Target: acyl-CoA thioesterase

Target sequence: MKPQAEHRSAYPHSQAITTRWMDNDVYGHVNNVVYYSYFDTVVNSYLIRQGVLDFEAGSTIGLVIETQCNYFSSLSFPDTVTAGLRVARLGTSSVRYEVGLFSGDSEIAAAQGHFVHVYVDRVTRRPVPLPEPLRRALKPLTVPGAQAQGVA

Starting binder sequence: QFLYSIRFRIEYDDDDDDDDDGYINARVRVWIDDGDDVEEKTKDVRSPKDEYNELNIIKEALQ

This is the structural model for those sequences.
């Protein structure tokens, strides 16, 4: 079955992202790779605002092991993009972030995607349990039926 | 209204012992689905450890 665009109400957190001239390719639409930068922006902005992302002193980093974007309609500069964020799974060491991208006032997603991050020790690169502050910051974004590690 | 999707799976070398050369090595599988057919590609990506950026891995895998 083909993916279907979701309504913006499916995402408990959202953030406006200003598009830039260079986001457009020569065909006048945001280049498909740039959509992934919007995913990164809403995830990392949320974590920074929650005070749980420390770029310089943190001992735990997230490594992407899977990402996907489903494209339903184009985005273009100078649109403002609303990035909606939810958490579909909180594992022991992993998180599935899901993002919806909306053009301006549109109620239906222009694109939807996800990142699966595995959190590892910065030095050893072995998986570690999610730091408790990170887990607490992500819980409000979980959707009904989201799985935590240790739940089938 | 579905147009297409692009999916990435990234597998990092985790068995490299400590004669490491300061690089992250990843095997990236890419699926491009246009609603009718799925094209699959695999790309090996190397990145200096201190320059790790998931967007760069994605960009390299699409080239």
């Amino acid at each position: 079955m083909k993916p279907q665009a979701e309504h913006r109400s499916a995402y408990p957190h959202s953030q406006a992202i200003t598009t830039r001239w260079m986001d457009n390719d020569v065909y006048g639409h945001v280049n498909n790779v740039v959509y992934y930068s919007y995913f990164d922006t809403v995830v990392n902005s949320y974590l920074i605002r929650q005070g749980v992302l420390d770029f310089e002193a943190g001992s735990t980093i997230g490594l992407v092991i899977e990402t996907q974007c489903n494209y339903f309609s184009s985005l273009s500069f100078p649109d403002t993009v609303t990035a909606g964020l939810r958490v579909a799974r909180l594992g022991t060491s992993s998180v599935r972030y899901e993002v919806g991208l909306f053009s301006g006032d549109s109620e239906i997603a222009a694109a939807q995607g996800h990142f699966v991050h595995v959190y590892v020790d910065r030095v050893t690169r072995r998986p570690v349990p999610l730091p408790e502050p990170l887990r607490r910051a992500l819980k409000p974004l979980t959707v009904p039926g989201a799985q935590a590690q240790g739940v089938a | 209204q579905f147009l297409y999707s692009i999916r990435f799976r990234i597998e990092y070398d985790d068995d490299d012992d400590d004669d490491d050369d300061g690089y992250i090595n990843a095997r990236v599988r890419v699926w491009i689905d246009d609603g009718d057919d799925v094209e699959e590609k695999t790309k090996d990506v190397r990145s200096p450890k201190d320059e790790y950026n998931e967007l760069n891995i994605i960009k390299e895998a699409l080239q």

All structures and binding effects described here are computed predictions, and none has been tested by experiment.

## Design 1: Y12F

Binder Y12 lies against target L63 and V64 and hydrogen-bonds to the V64 backbone. What happens when Y12F removes its hydroxyl?

Result: Computed binding is about the same, so the parent sequence stays. F12 keeps only the L63 contact, which suggests that the hydrogen bond is dispensable.

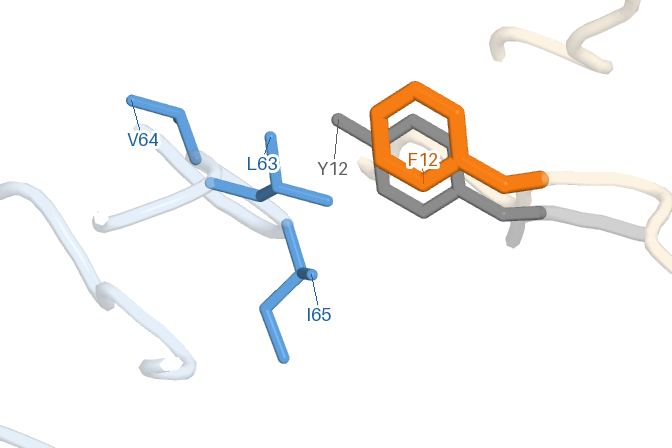
Y12F beside target L63, V64 and I65, with the old side chain gray, the new one orange and target residues blue. These views use one predicted model apiece and draw its polar contacts as dashes; some don't hold up in repeat predictions, and the text doesn't count them.

## Design 2: Q1R, Y4S, I58W

Binder Q1 grazes target Y71 and F72, Y4 pairs its backbone with Y71 and rests against it, and helix residue I58 touches target Y36 and T67. How do Q1R, Y4S and I58W fare together?

Result: The design is predicted to bind more weakly and is dropped. S4 keeps the backbone bond but loses the packing. W58 additionally reaches target V64 and F115, while binder I10 and Y12 lose contact with V64. Crowding or the missing ring at position 4 could be responsible.

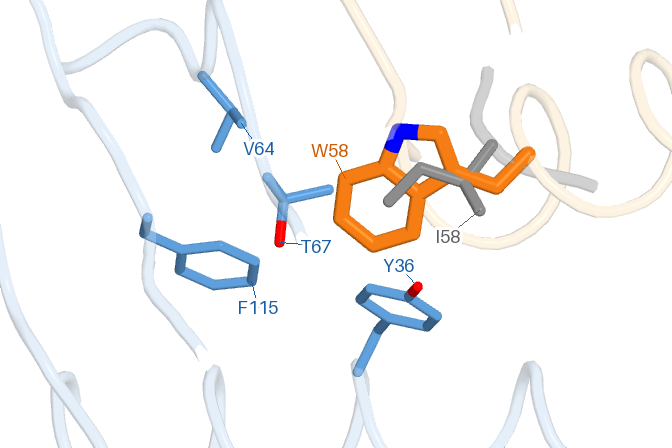
I58W with target Y36, V64, T67 and F115.

## Design 3: Y52M

From a loop, binder Y52 touches target L63 and hydrogen-bonds to the backbone of V64. What does Y52M do?

Result: Predicted binding hardly moves, and the parent sequence is retained. M52 only brushes L63 and makes no such bond, so the tyrosine appears to contribute little.

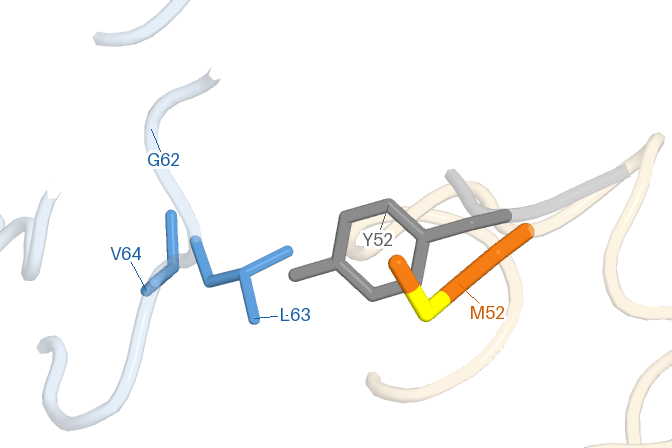
Y52M near target G62, L63 and V64.

## Design 4: E54W

On the binder helix, E54 touches target V64, hydrogen-bonds to H117 and sits against the like-charged D40. What follows from E54W?

Result: Computed binding goes up, and this design becomes the parent sequence. W54 gives up the H117 bond and packs against target Y36, D40, V64 and F115. The gain probably comes from removing charge repulsion and covering a largely hydrophobic patch with a broad ring.

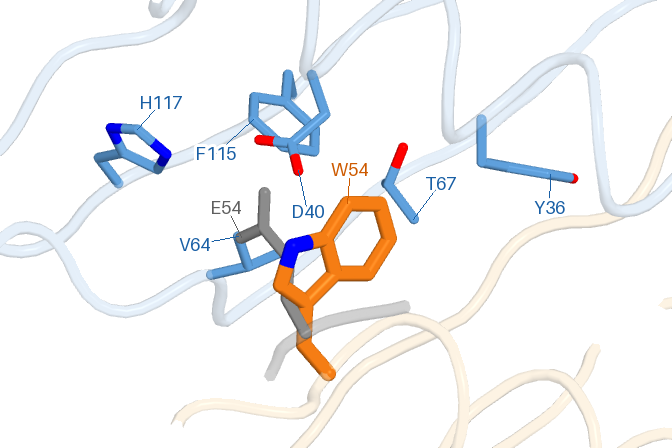
E54W among target Y36, D40, V64, T67, F115 and H117.

## Design 5: I24V

Binder I24, on the second strand, makes glancing contact with target R125. Does shortening it with I24V matter?

Result: There is no appreciable predicted change, and the replacement is not kept. V24 has no lasting target contact, but there was little to lose.

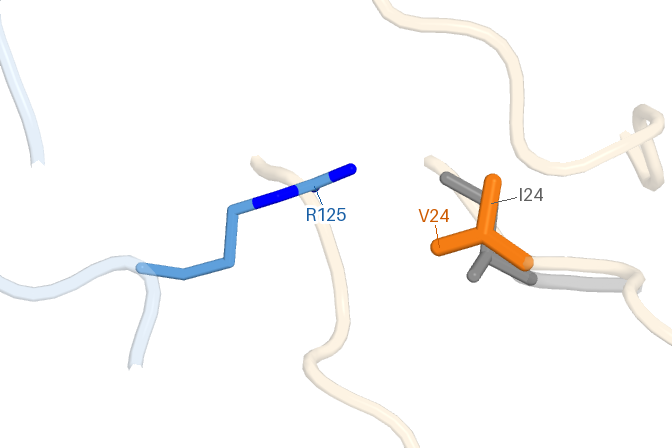
I24V near target R125.

## Design 6: L3I, Y4H, I58E

Binder L3 and Y4 both form backbone bonds with target Y71 and pack against it, and L3 also touches F72. Binder I58 rests on target Y36. What is the effect of L3I, Y4H and I58E?

Result: A large predicted loss rules this design out. I3 loses its backbone bond and F72 contact, H4 loses its packing, and binder F2 loses several contacts too. E58 puts a charge against target V33 and Y36, which is plausibly costly on such a nonpolar surface, though no replacement is isolated.

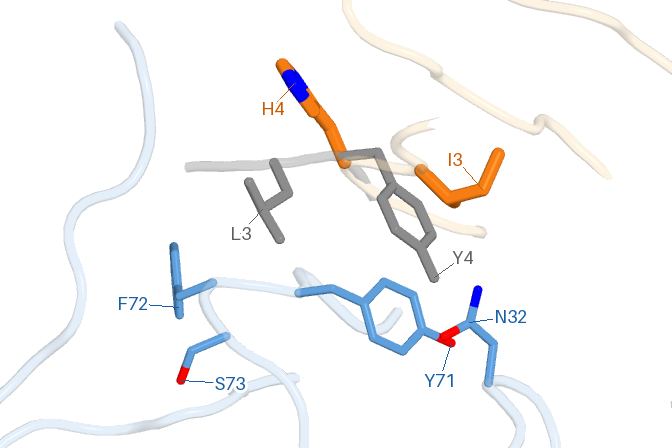
Y4H and L3I with target N32, Y71, F72 and S73.

## Design 7: F2L, R7A, Y52W

Binder F2 touches target K2, P3, N70 and F72. Binder R7 forms a salt bridge with target E66 and touches Q68, while Y52 contacts target L63 and V64. How does the design respond to F2L, R7A and Y52W?

Result: Computed binding stays level, leaving the parent sequence in place. L2 keeps most of its neighbors, A7 loses the salt bridge, and W52 has no persistent target contact. Neither the bridge nor the position 52 contacts seem essential.

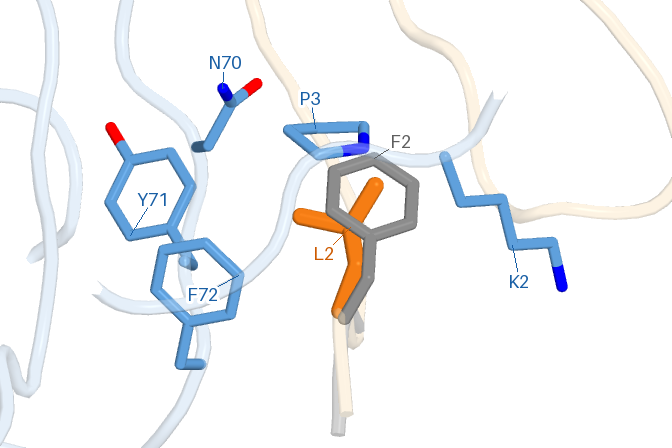
F2L with target K2, P3, N70, Y71 and F72.

## Design 8: F2Y, F8H, G35E

Binder F2 lies near target K2 and F72, and G35 grazes K2. On the first strand, binder F8 packs against target Y36 and T67 and pairs with the T67 backbone. What comes of F2Y, F8H and G35E?

Result: Computed binding goes down sharply, and the design is discarded. Y2 loses contact with target K2, while E35 gains a salt bridge to it. H8 keeps the backbone pairing but trades packing on T67 for a hydrogen bond. A polar ring may suit this site poorly, although the other replacements could share the blame.

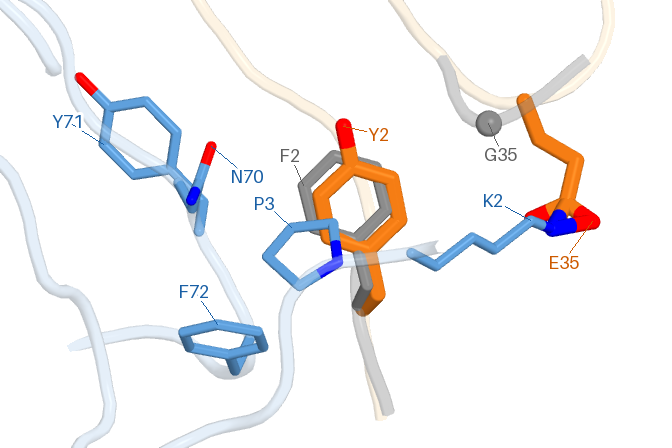
F2Y and G35E with target K2, P3, N70, Y71 and F72.

## Design 9: Q1R, Y12K, L55M

Binder Q1 skims target Y71 and F72, Y12 sits on target L63 and V64, and helix residue L55 touches target Y36 and S37. What do Q1R, Y12K and L55M do in combination?

Result: They are predicted to impair binding and are not carried forward. R1 still makes only light contacts, and M55 adds target V33. K12 leaves L63 and V64 and merely grazes target R125. Since phenylalanine was tolerated here, losing the ring is a possible cause.

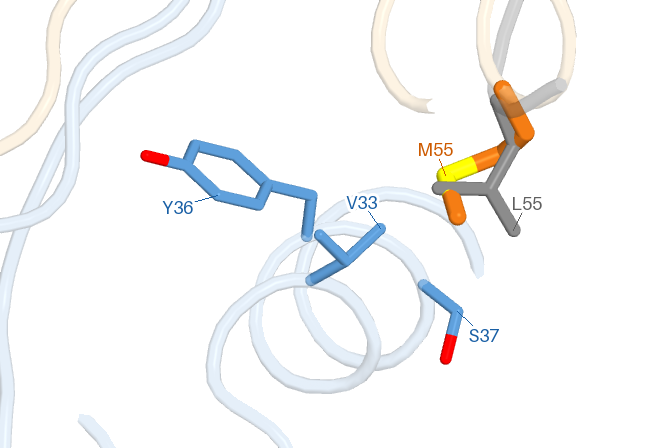
L55M with target V33, Y36 and S37.

## Design 10: Q1D, Y4L, I24T

Binder Q1 and I24 touch the target only lightly, whereas Y4 both packs and pairs with target Y71. Where do Q1D, Y4L and I24T leave binding?

Result: The prediction is essentially unchanged, as is the parent sequence. D1 stays peripheral and T24 loses touch with the target. Unlike serine or histidine, L4 preserves the packing on Y71, suggesting that hydrophobic bulk is enough.

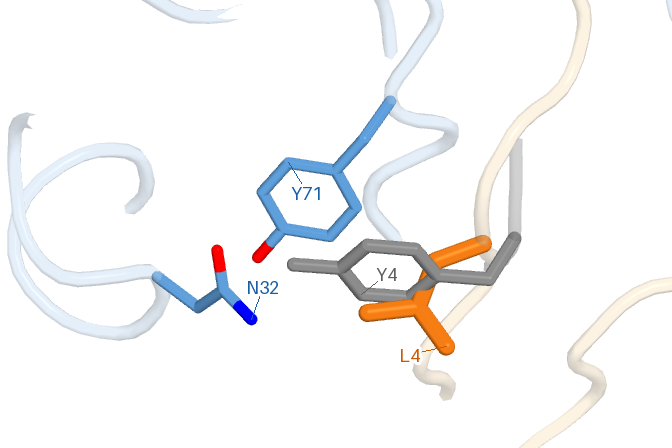
Y4L with target N32 and Y71.

## Design 11: L3P, D37G, L55V

Binder L3 contacts target Y71 and F72, with a backbone bond to Y71. Binder D37 is in a loop with no steady target contact, and L55 touches target Y36 and S37. What is expected from L3P, D37G and L55V?

Result: The design is predicted to bind more tightly and becomes the parent sequence. Binder P3 loses the backbone bond, but binder F2 shifts from target K2, P3 and N70 onto Y71, S73 and S74. V55 keeps the same partners and G37 has none. Proline may favor a better placement of F2, but no single replacement can be credited.

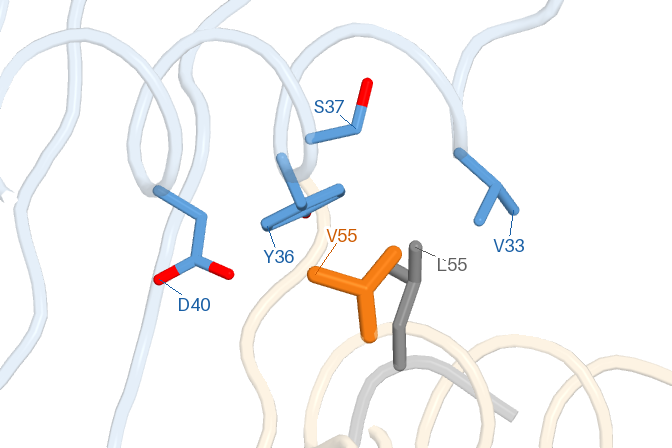
L55V with target V33, Y36, S37 and D40.

## Design 12: E39V

Binder E39, on the third strand, has no lasting contact with the target. Does E39V make a difference?

Result: Computed binding holds steady, and the parent sequence stands. V39 is also away from the interface, which likely explains this.

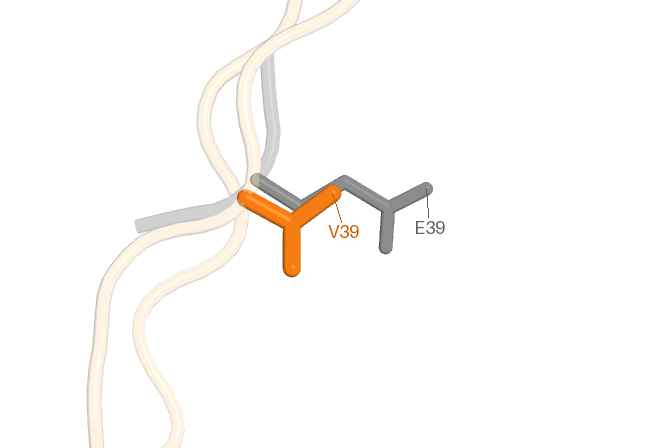
E39V, with no target residue close enough to be drawn.

## Design 13: I10V

Binder I10 packs against target I65 and pairs with its backbone. What happens when I10V trims a methyl group?

Result: Computed binding goes down, so isoleucine stays. V10 makes the same contacts, leaving the loss unexplained, although a smaller side chain may fit less snugly.

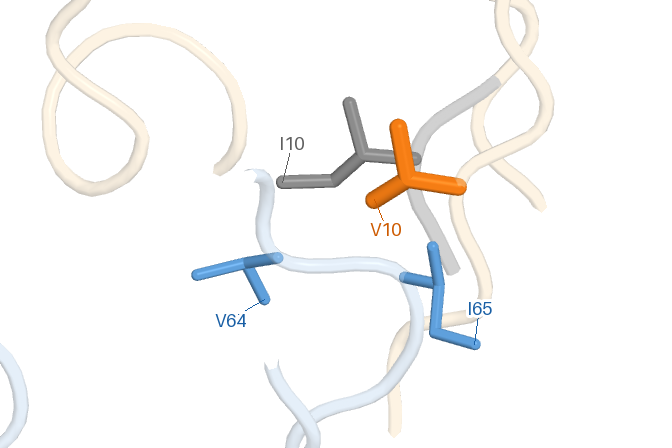
I10V beside target V64 and I65.

## Design 14: S47V

Binder S47 sits on the third strand without a stable target contact. How does S47V fare?

Result: Neither a gain nor a loss is predicted, and it is not adopted. V47 likewise finds no partner on the target.

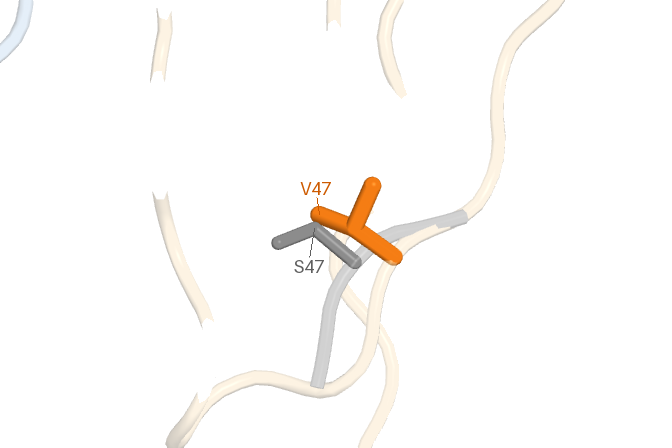
S47V, with no target residue near enough to show.

## Design 15: I6V, I10F, W54K

Binder I6 touches target N32 and Y71, and its backbone bonds to Y36 and C69. Binder I10 lies along target I65. Binder W54 covers target Y36, V64, T67 and F115 and hydrogen-bonds to D40. What do I6V, I10F and W54K bring?

Result: The outcome is a predicted loss, and the parent sequence remains. V6 loses N32 and the Y36 bond, while F10 spreads across target V64 to T67. K54 forms a salt bridge with D40 but leaves Y36 and T67. The new charge pair may not repay the lost packing, though the three effects cannot be separated.

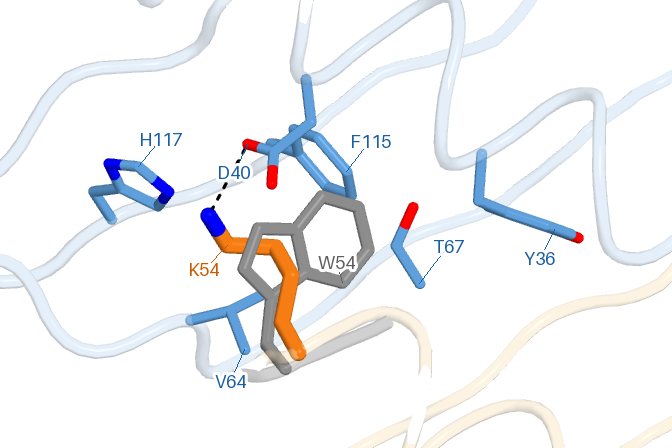
W54K among target Y36, D40, V64, T67, F115 and H117.

## Design 16: N25R, D50P, K59R

Binder N25 and D50 have no steady target partners, and helix residue K59 touches target V33. What results from N25R, D50P and K59R?

Result: Predicted binding is much as before, so none is kept. R25 and P50 stay off the interface, and R59 still touches V33. Binder Y52 loses its hold on target L63 and V64, again at no evident cost.

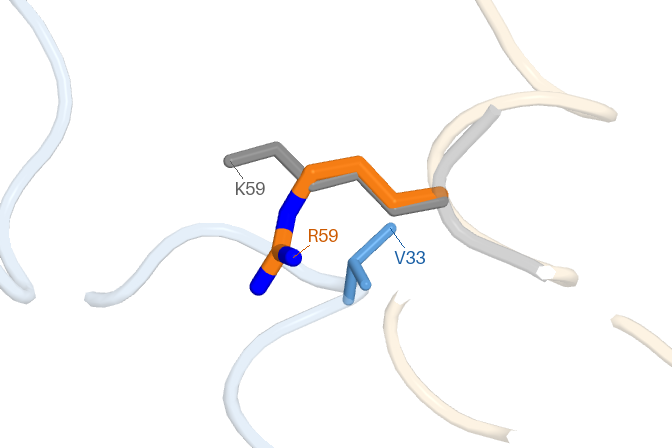
K59R beside target V33.

## Design 17: K59R

Binder K59 rests against target V33 in the parent sequence. What does K59R do alone?

Result: Computed binding is about equal, and lysine stays. R59 keeps the contact, probably because either long side chain can lie against the valine.

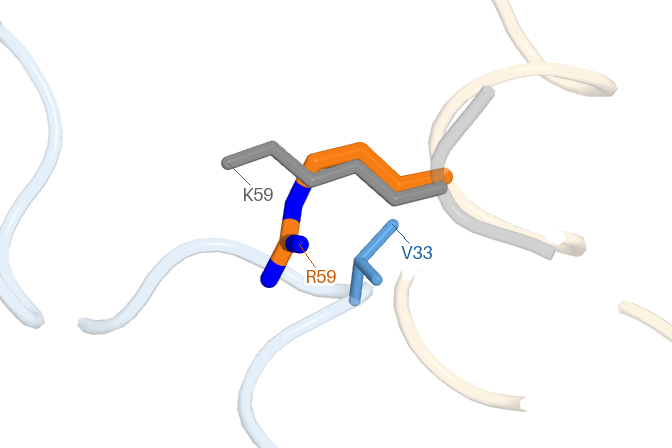
K59R on its own, next to target V33.

## What the predictions favor

The best sequence is design 11, which carries L3P, D37G, E54W and L55V and is predicted to bind far more tightly than the starting binder.

Final binder sequence: QFPYSIRFRIEYDDDDDDDDDGYINARVRVWIDDGDGVEEKTKDVRSPKDEYNWVNIIKEALQ

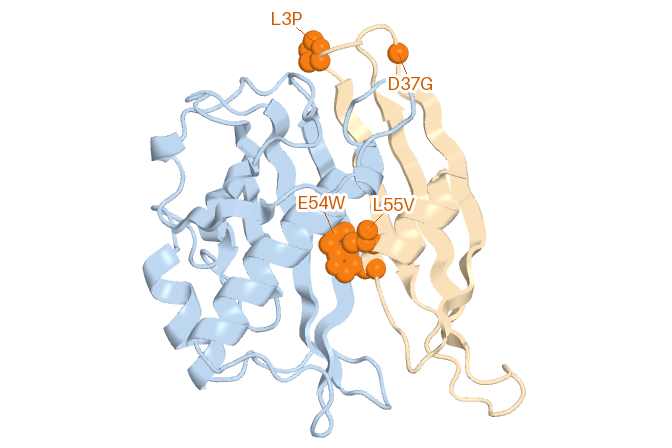
The final complex, with the target pale blue, the binder pale orange and side chains that differ from the start as orange spheres.

The predictions favor a binder strand whose positions 4, 6, 8 and 10 pair through the backbone with target Y71, C69, T67 and I65. Hydrophobic side chains appear to suit it: tyrosine or leucine at 4, isoleucine at 6 and 10, and phenylalanine at 8, followed by an aromatic ring at 12. At the binder's tip, F2 settles on target Y71 to S74 when proline follows it.

On the binder helix, the clearest preference is for tryptophan at 54, covering target Y36, V64 and F115 beside D40. Moderately sized nonpolar residues at 55 and 58 complete the packing on Y36. Binder positions 7, 24, 39, 47, 52 and 59 tolerate the replacements tried.

The models argue against an acid facing target D40 and against valine at binder position 10. With less certainty, because these came in combinations, they disfavor serine or histidine at 4, histidine at 8, lysine at 12 or 54, and tryptophan or glutamate at 58. Neither design that added a salt bridge improved computed binding, so well-fitted hydrophobic packing looks the better choice.